User: How does an antibody grip a helix-and-loop surface where acidic and basic side chains sit among hydrophobic ones? My target is an antibiotic biosynthesis monooxygenase from Burkholderiales, and my binder is an antibody Fv.

Target sequence: MPNASASDPAAPVFRVDKFVVPAEALPEVIAQIKRVHTILEKVPGCLRRRVLSQTGGAGEFNVINYIEWASADAIAAAVQLVQQQFEHEGFDPAAFMKQLGVRADMGFYSEV

Starting Fv: VH: QVQLQESGAELVRPGASVKLSCKASGYTFTNYRINWVKQRPGQGLEWIGNIRTSNGNTNYNQKFKDKATLTVDKSSNTAYIQLSSPTSEDSAVYYCTRAEFGSDYWGQGTTLTVSA VL: DIQLTQSPALMSASPGEKVTMTCSASSSIILIYWYQQKPRSSPKPWIYLTDNLASGVPARFSGSGSGTSYSLTISSMEAEDAATYYCQQYSGKSWTFGGGTKLELK

Predicted starting complex, target first:
């Protein structure tokens, strides 16, 4: 029986962030996500990066940030780099989203 | 295009308080801190402090806590540094800067000369 | 507060020589940033996040290190590389600069 707290540290992990972005904020939000992707493209174990825009369907989320990681271990290094860069800039992502009226649902997933 | 435009050179007498400005353009001013950096002639860079432009909250290098006061005016996208009781030790170039990966933005620097 | 010590304070190199300068932290840090400054100019971002070249920086530059020991390397000195290089770190809501390494063309 698999341990509920254990995951295979070598298994791929998927980060999927879903956003409700007001139309007037779309360019600025997408640009900011792409800035973070530029940091991530240099991180070993960041396999794939996508910014997706809704083209149909009844779902409320109109922007998705999608990142594939080779393993959970790769994520920890990347989070430290992104956080350090944000702190160096004084950038506050929560304030940024609040000022623009963005709602977010952020998570990590494994293939089943 | 992000720009940080600093005020012109200042010549002051010792003790005469001075206020230098840094006007930002080309980005959303309230999303980033403004940092201030001092460089004396022939010397290295010293971080003075920063200010969160959205609310005015500051962090100071302990060395400058009683010397420098950082403020912002959000309506004009301008950051300020005020130096109290200047001495010859305060003669330097003062830079405002906003960090960004790959494209750090620095003002051109304001030269302050404190002469007797 | 973390202190950054750069070594050497002054060095020279001939065109084509490999150049390495160091930045030592008084306690462990996660990342370092490097700036290049020429006389009468503002500092320029040179290397960010320890080993990433800023926009427009020639590929002969590299950064490396972890913990308390970091370095900037030029694989083959060019005349335009003569400048002062500063390391910088961010922690505890504070920026800290090293004292600088002045690199001169020999």
């Amino acid at each position: 029986m698999p341990n509920a707290s254990a995951s295979d540290p070598a298994a791929p992990v998927f980060r999927v962030d879903k956003f409700v972005v007001p139309a007037e904020a779309l360019p600025e939000v997408i640009a900011q996500i792409k800035r973070v992707h530029t940091i991530l493209e240099k991180v070993p174990g960041c396999l794939r990066r996508r910014v997706l825009s809704q083209t149909g369907g009844a779902g409320e989320f109109n922007v998705i940030n999608y990142i594939e990681w080779a393993s959970a271990d790769a994520i920890a290094a990347a989070v430290q780099l992104v956080q350090q860069q944000f702190e160096h800039e004084g950038f506050d992502p929560a304030a940024f989203m609040k000022q623009l009226g963005v709602r977010a649902d952020m998570g990590f997933y494994s293939e089943v | 295009q992000v720009q940080l435009q600093e005020s012109g050179a200042e010549l002051v007498r010792p003790g005469a308080s001075v206020k230098l400005s840094c006007k930002a353009s080309g980005y959303t001013f309230t999303n980033y801190r403004i940092n201030w950096v001092k460089q004396r002639p022939g010397q290295g860079l010293e971080w003075i402090g920063n200010i969160r432009t959205s609310n005015g909250n500051t962090n100071y290098n302990q060395k400058f806590k009683d010397k420098a006061t950082l403020t912002v005016d959000k309506s004009s996208n301008t950051a300020y540094i005020q130096l109290s009781s200047p001495t010859s030790e305060d003669s330097a170039v003062y830079y405002c800067t906003r960090a960004e990966f790959g494209s750090d933005y620095w003002g051109q620097g304001t030269t302050l000369t404190v002469s007797a | 507060d973390i202190q950054l010590t750069q070594s050497p304070a002054l060095m020279s190199a001939s065109p084509g020589e490999k150049v390495t300068m160091t930045c030592s932290a008084s306690s462990s840090i996660i990342l370092i940033y490097w700036y290049q400054q020429k006389p009468r100019s503002s500092p320029k971002p040179w290397i960010y996040l320890t080993d990433n070249l800023a926009s427009g920086v020639p590929a002969r530059f590299s950064g490396s290190g972890s913990g308390t020991s970091y370095s900037l390397t030029i694989s083959s000195m060019e005349a335009e590389d003569a400048a002062t290089y500063y390391c910088q770190q961010y922690s505890g809501k504070s920026w800290t600069f090293g004292g600088g390494t002045k690199l001169e063309l020999k």

Expert: It has to cover nonpolar surface while giving any polar groups it buries a partner to replace water. All structures and binding outcomes discussed here are computed rather than measured. Numbering runs sequentially along each chain, with binder residues marked VH or VL. Each candidate is built on and compared with the working design, the best one so far.

User: What does VH T30I+S54G do?

Expert: VH Thr30 in CDR-H1 only grazes target Gln99, and VH Ser54 in CDR-H2 has no lasting contact. Predicted affinity is about unchanged, so the starting Fv remains the working design. Neither replacement engages the target, which probably explains it. Elsewhere, VH Asn31 gains a hydrogen bond to target Gln99, while VH Glu100 loses its salt bridge to target Arg35.

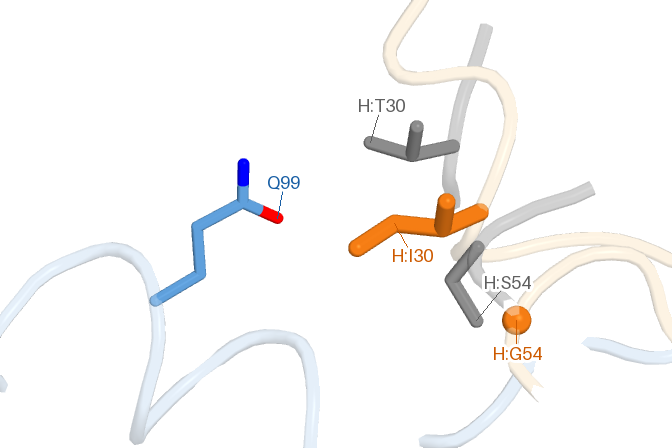
VH T30I+S54G near target Gln99, with old side chains gray, new ones orange and target residues blue. Throughout, dashed lines are the polar contacts of just the one model drawn; some don't hold up in repeat predictions, and the text doesn't count them.

User: And VL Y48L+Y90F?

Expert: Framework residue VL Tyr48 has no stable target contact. VL Tyr90 in CDR-L3 lies against target Glu87 and His88, and its backbone hydrogen-bonds to Gln84. The pair is predicted to be neutral and is not kept. VL Phe90 retains the packing but loses the backbone bond, suggesting that the ring can do without its hydroxyl.

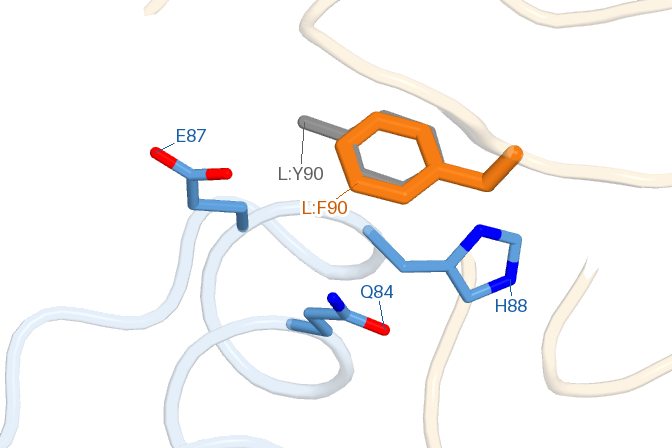
VL Y90F beside target Gln84, Glu87 and His88, with the old binder overlaid on the new pose.

User: What about VL I30T?

Expert: VL Ile30 in CDR-L1 just brushes target Gln80. Predicted binding stays about the same, and the edit is dropped. The threonine brushes target Gln84 instead, so one marginal contact seems to replace another.

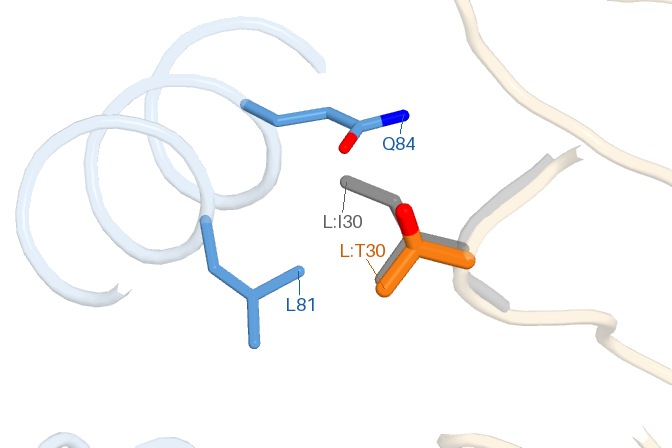
VL I30T near target Leu81 and Gln84, with the old binder overlaid on the new pose.

User: How does VH F101Y + VL L49F fare?

Expert: VH Phe101 in CDR-H3 rests against target Arg35, Thr38, Ile39 and Gln85, with a backbone hydrogen bond to Glu89. VL Leu49 in CDR-L2 scarcely reaches target Ile39 and Gln85. Predicted affinity holds level, so neither edit is kept. VH Tyr101 reproduces the old contacts, while VL Phe49 presses against target Ile39, Lys42 and Gln85. The contacts do not explain why that extra packing brings no gain.

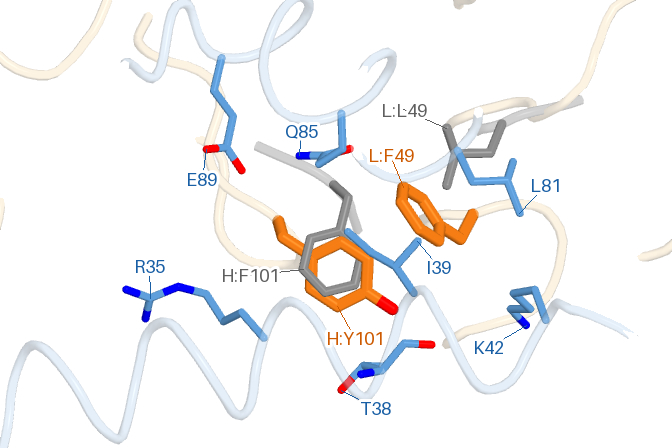
VH F101Y + VL L49F among target Arg35, Thr38, Ile39, Lys42, Gln85 and Glu89.

User: What happens with VL I30L+L53Y?

Expert: VL Ile30 has its faint contact with target Gln80, and VL Leu53 in CDR-L2 has no consistent partner. These edits are predicted to be neutral and are set aside. VL Leu30 sits more closely against target Gln80, apparently too peripheral a contact to matter, and VL Tyr53 stays unengaged.

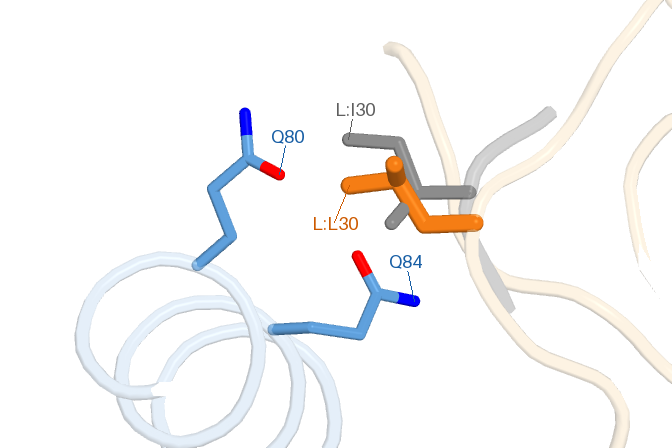
VL I30L beside target Gln80 and Gln84.

User: And VL L53S alone?

Expert: This replaces the same unengaged leucine. Predicted binding is essentially unchanged, and the working design stays. Serine finds no partner either, so this position probably tolerates both large and small residues because it lies outside the interface.

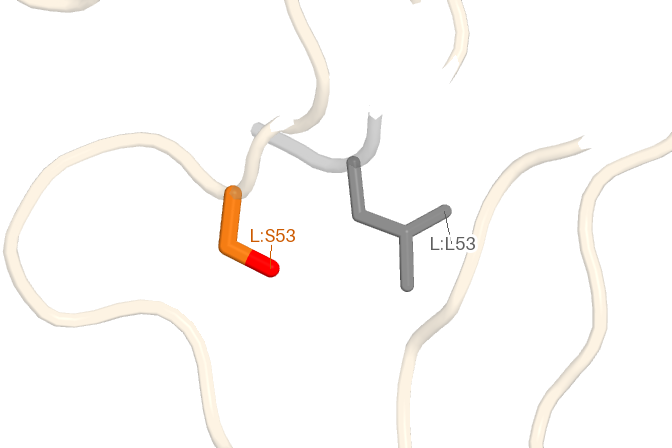
VL L53S, with no target residue near enough to draw.

User: What does VH R33Y + VL Y90F give?

Expert: VH Arg33 in CDR-H1 lies against target Gly90, while VL Tyr90 contacts target Gln84, Glu87 and His88. Predicted affinity rises sharply, and this candidate becomes the working design. VH Tyr33 covers target Glu87, Glu89 and Gly90, hydrogen-bonds to Glu87 and pairs backbone to backbone with Glu89. VL Phe90 keeps the old contacts. VH Arg52 trades its salt bridge with target Asp92 for a hydrogen bond to the target Gly90 backbone. The fit of VH Tyr33 is a plausible cause, since VL Y90F was in an earlier neutral pair, but this candidate does not separate the edits.

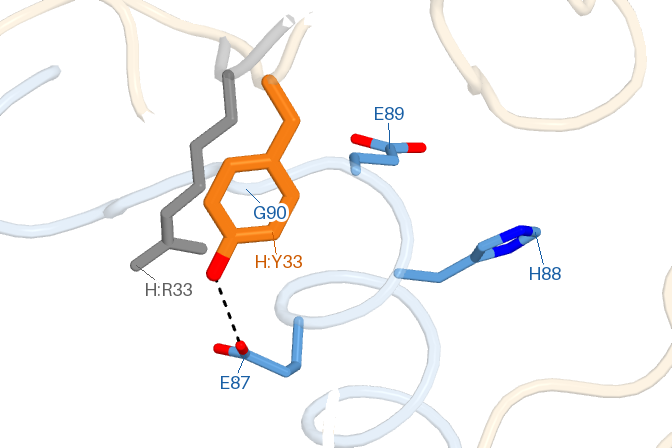
VH R33Y beside target Glu87, His88, Glu89 and Gly90.

User: From there, what about VH A99N?

Expert: VH Ala99 in CDR-H3 tucks against target His88 and Glu89. The edit is predicted to be neutral, so alanine stays. Asparagine only skims target Glu89, suggesting that the alanine's packing is not essential.

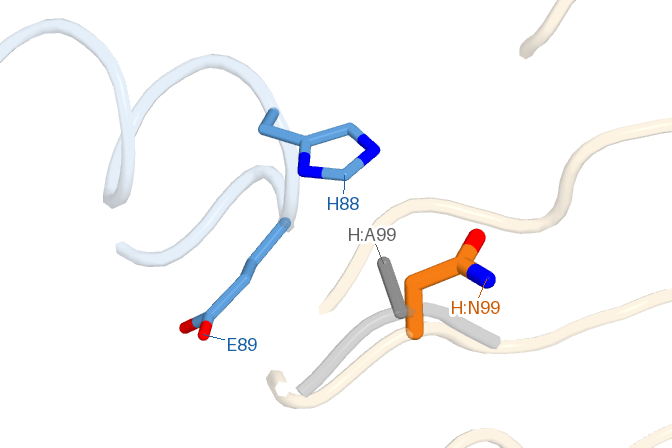
VH A99N next to target His88 and Glu89.

User: And VL Q88Y?

Expert: In the working design, VL Gln88 in CDR-L3 makes only glancing contact with target His88. The candidate is predicted to bind more tightly, and the edit is carried forward. VL Tyr88 both hydrogen-bonds to that histidine and packs against it, probably because its rigid ring supplies surface while placing a hydroxyl within reach. VL Leu49 also gains contact with target Thr38.

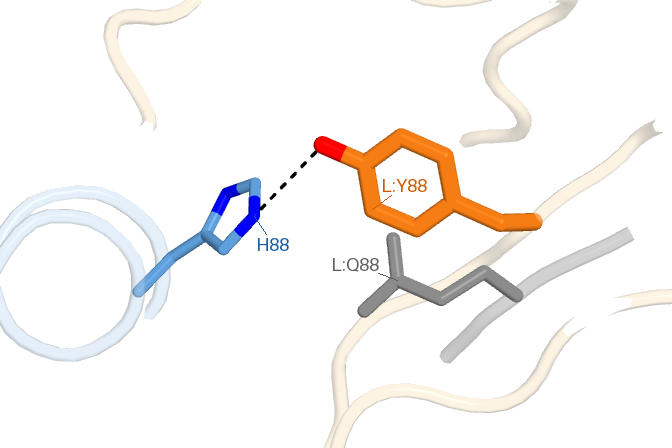
VL Q88Y beside target His88.

User: How about VL K93R+W95A?

Expert: Both sit in CDR-L3, where VL Lys93 grazes target Glu87 and VL Trp95 leans on target His88. Predicted binding is weaker, and the pair is dropped. Neither new residue holds a target contact, and target Glu87 loses its hydrogen bond with VH Tyr33 and a salt bridge with VH Arg52. Removing the large indole may loosen this whole region, though the arginine could contribute.

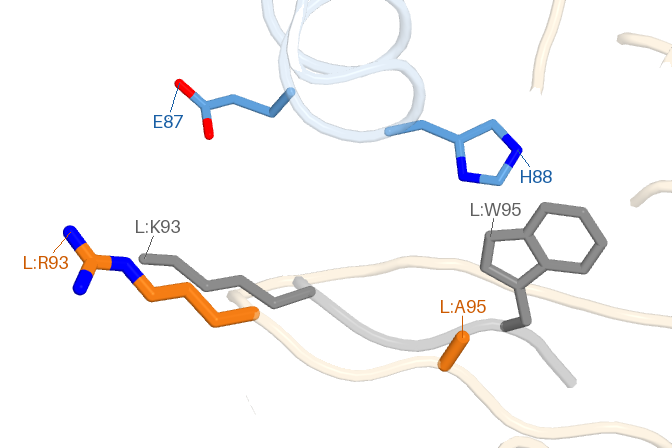
VL K93R+W95A near target Glu87 and His88.

User: What does VH Y33V do?

Expert: VH Tyr33 spans target Glu87, Glu89 and Gly90. Predicted affinity falls steeply, so tyrosine stays. Valine keeps the backbone bond to target Glu89 and the contact with Gly90, but loses the hydrogen bond to Glu87 and the packing against both glutamates. This lone edit isolates the position, and the likely explanation is that valine lacks the ring's reach and the hydroxyl.

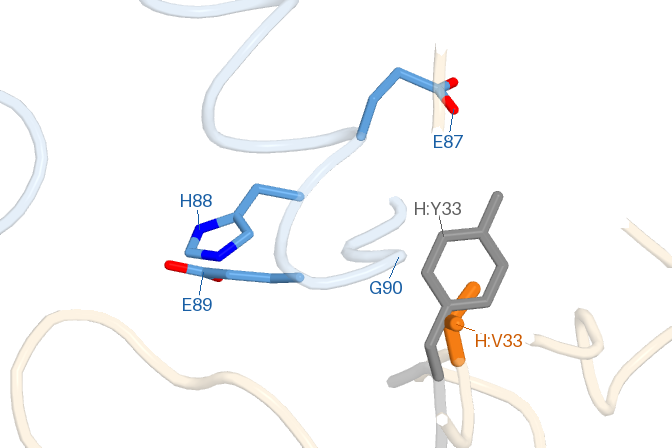
VH Y33V beside target Glu87, His88, Glu89 and Gly90.

User: And VH Y33R + VL F90M?

Expert: VH Tyr33 has those same contacts, and VL Phe90 lies against target Gln84, Glu87 and His88. This candidate is predicted to bind far more weakly and is discarded. VH Arg33 forms a salt bridge with target Glu87 but does not pack against it. VL Met90 touches only target His88, losing the backbone bond to Gln84. Charge pairing seems unable to make up for exchanging both rings for flexible chains, though each edit's share is unknown.

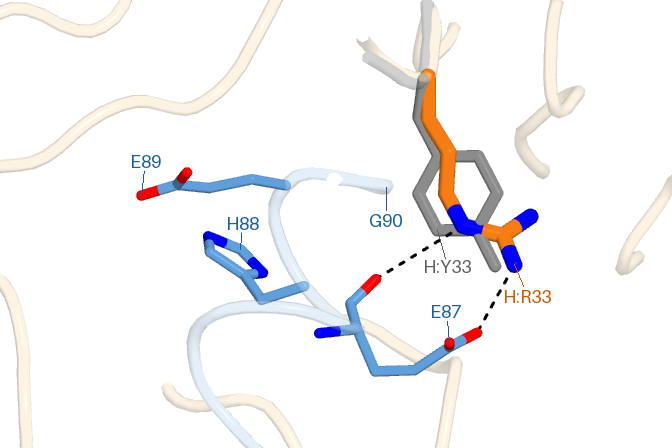
VH Y33R with target Glu87, His88, Glu89 and Gly90.

User: What comes of VH Y32V+F101S?

Expert: VH Tyr32 in CDR-H1 rests on target Glu89 and Phe91, and VH Phe101 on target Arg35, Ile39, Gln85 and Glu89. The pair is predicted to be deleterious and is not kept. VH Val32 hardly reaches the target, while VH Ser101 hydrogen-bonds to target Gln85 and Glu89 but gives up the packing. Those bonds probably cannot repay the surface lost at both positions.

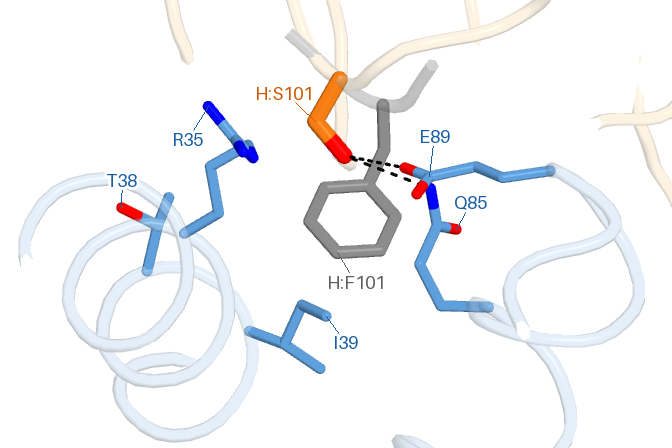
VH F101S among target Arg35, Thr38, Ile39, Gln85 and Glu89.

User: And VH E100Q+F101L?

Expert: VH Glu100 in CDR-H3 lies along target Arg35 and forms a salt bridge with it, and VH Phe101 covers the patch just described. Predicted binding is stronger, so both edits enter the working design. VH Gln100 still packs against target Arg35, without the salt bridge. VH Leu101 keeps contact with target Arg35, Ile39 and Gln85 and the backbone bond to Glu89, and VH Ala99 gains packing against target Glu89. The contacts offer no clear explanation. Leucine may fit better, or a neutral amide may cost less to bury.

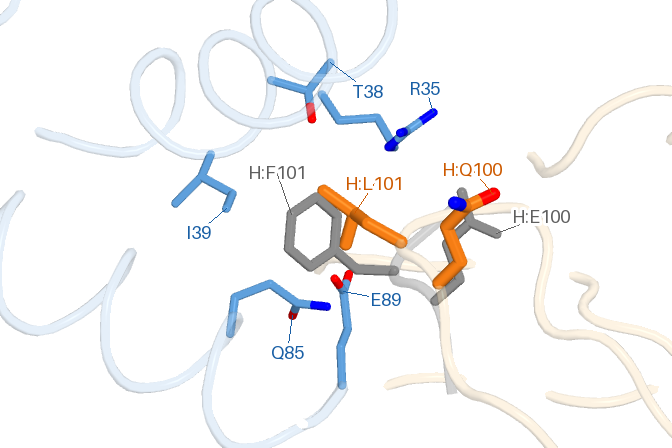
VH E100Q+F101L among target Arg35, Thr38, Ile39, Gln85 and Glu89.

User: What about VH Y33W + VL Y88H?

Expert: VH Tyr33 hydrogen-bonds to target Glu87 and VL Tyr88 to target His88, each also packing against its partner. Predicted affinity falls, and both tyrosines stay. VH Trp33 bonds to the backbone of target Glu87, and the new VL histidine bonds to target His88, but neither packs against that partner. Being aromatic seems insufficient without a matching shape, though either edit could be responsible.

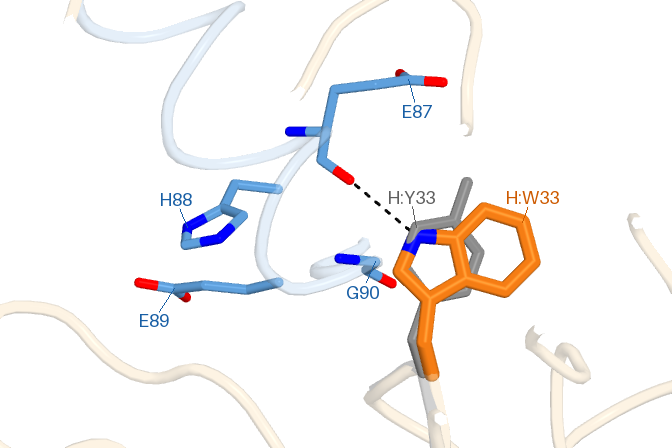
VH Y33W beside target Glu87, His88, Glu89 and Gly90.

User: How does VH L101K + VL F90Y fare?

Expert: VH Leu101 covers target Arg35, Ile39 and Gln85, and VL Phe90 covers target Gln84, Glu87 and His88. The candidate is predicted to bind more weakly and is set aside. VH Lys101 gains a salt bridge with target Glu89 but loses the leucine's packing. VL Tyr90 keeps its contacts and adds a bond to the target Glu87 backbone. The lysine is therefore the likelier cause, perhaps because it leaves nonpolar surface uncovered.

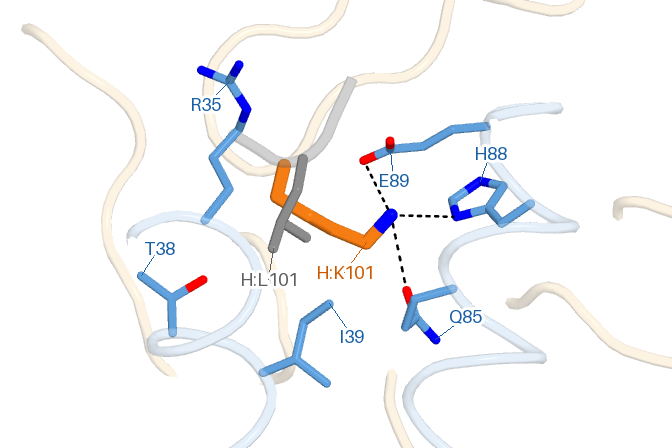
VH L101K among target Arg35, Thr38, Ile39, Gln85, His88 and Glu89.

User: And VL L31I+D51T?

Expert: VL Leu31 in CDR-L1 lightly touches target Leu81, and VL Asp51 in CDR-L2 forms a salt bridge with target Lys42. Predicted affinity is about the same, so the working design stands. VL Ile31 is just as marginal, and VL Thr51 hydrogen-bonds to target Lys42, which may be an adequate substitute for the charge pair.

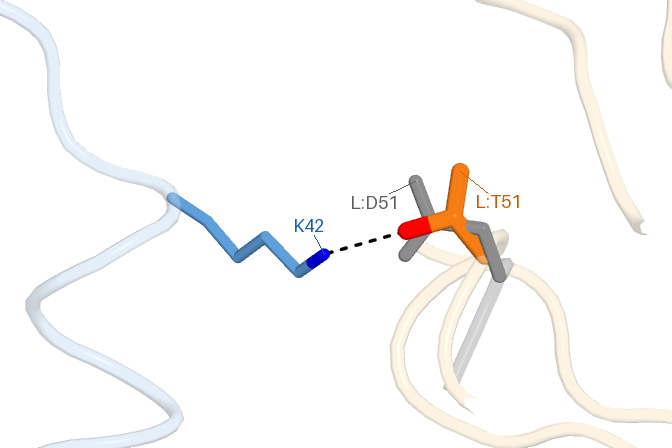
VL D51T beside target Lys42.

User: Which design is best overall?

Expert: It carries VH R33Y+E100Q+F101L and VL Q88Y+Y90F. It is predicted to bind far more tightly than the starting Fv, and its interface is modelled with confidence.

Final Fv: VH: QVQLQESGAELVRPGASVKLSCKASGYTFTNYYINWVKQRPGQGLEWIGNIRTSNGNTNYNQKFKDKATLTVDKSSNTAYIQLSSPTSEDSAVYYCTRAQLGSDYWGQGTTLTVSA VL: DIQLTQSPALMSASPGEKVTMTCSASSSIILIYWYQQKPRSSPKPWIYLTDNLASGVPARFSGSGSGTSYSLTISSMEAEDAATYYCYQFSGKSWTFGGGTKLELK

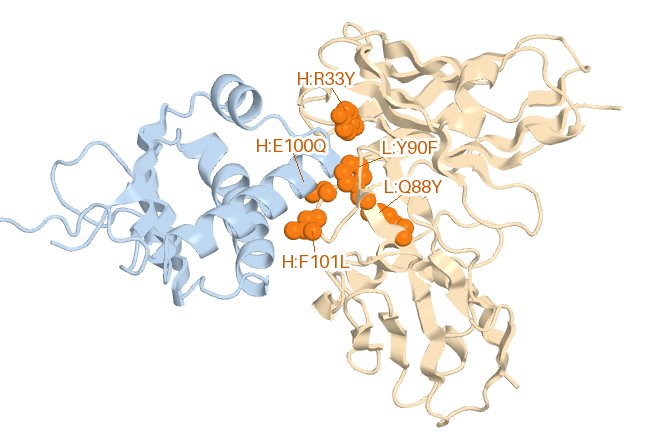
The whole final complex, with the target pale blue, the binder pale orange and side chains that differ from the start as orange spheres.

User: So what does this target want from a binder?

Expert: The predictions favor aromatic side chains around the target stretch from Glu87 to Gly90. The best-supported choices are tyrosines that both pack and hydrogen-bond: VH Tyr33 against target Glu87, and VL Tyr88 against target His88. VL Phe90 and VL Trp95 also flank that histidine, although their support comes from paired edits. So does VL Tyr33, which is untested.

At target Arg35, Ile39 and Gln85, the predictions favor hydrophobic packing from VH position 101, with its backbone bonded to target Glu89. The preferred combination is VH Leu101 beside neutral VH Gln100. Target Lys42 appears to accept either an acid or a hydroxyl at VL position 51, while the edits at VH positions 30 and 54 and VL positions 30, 31 and 53 make little predicted difference.

The predictions argue against shrinking the central aromatics, assuming that one ring can stand in for another, or giving up packing to gain a hydrogen bond or salt bridge. Even on this charged surface, they favor polar contacts that come with a close fit.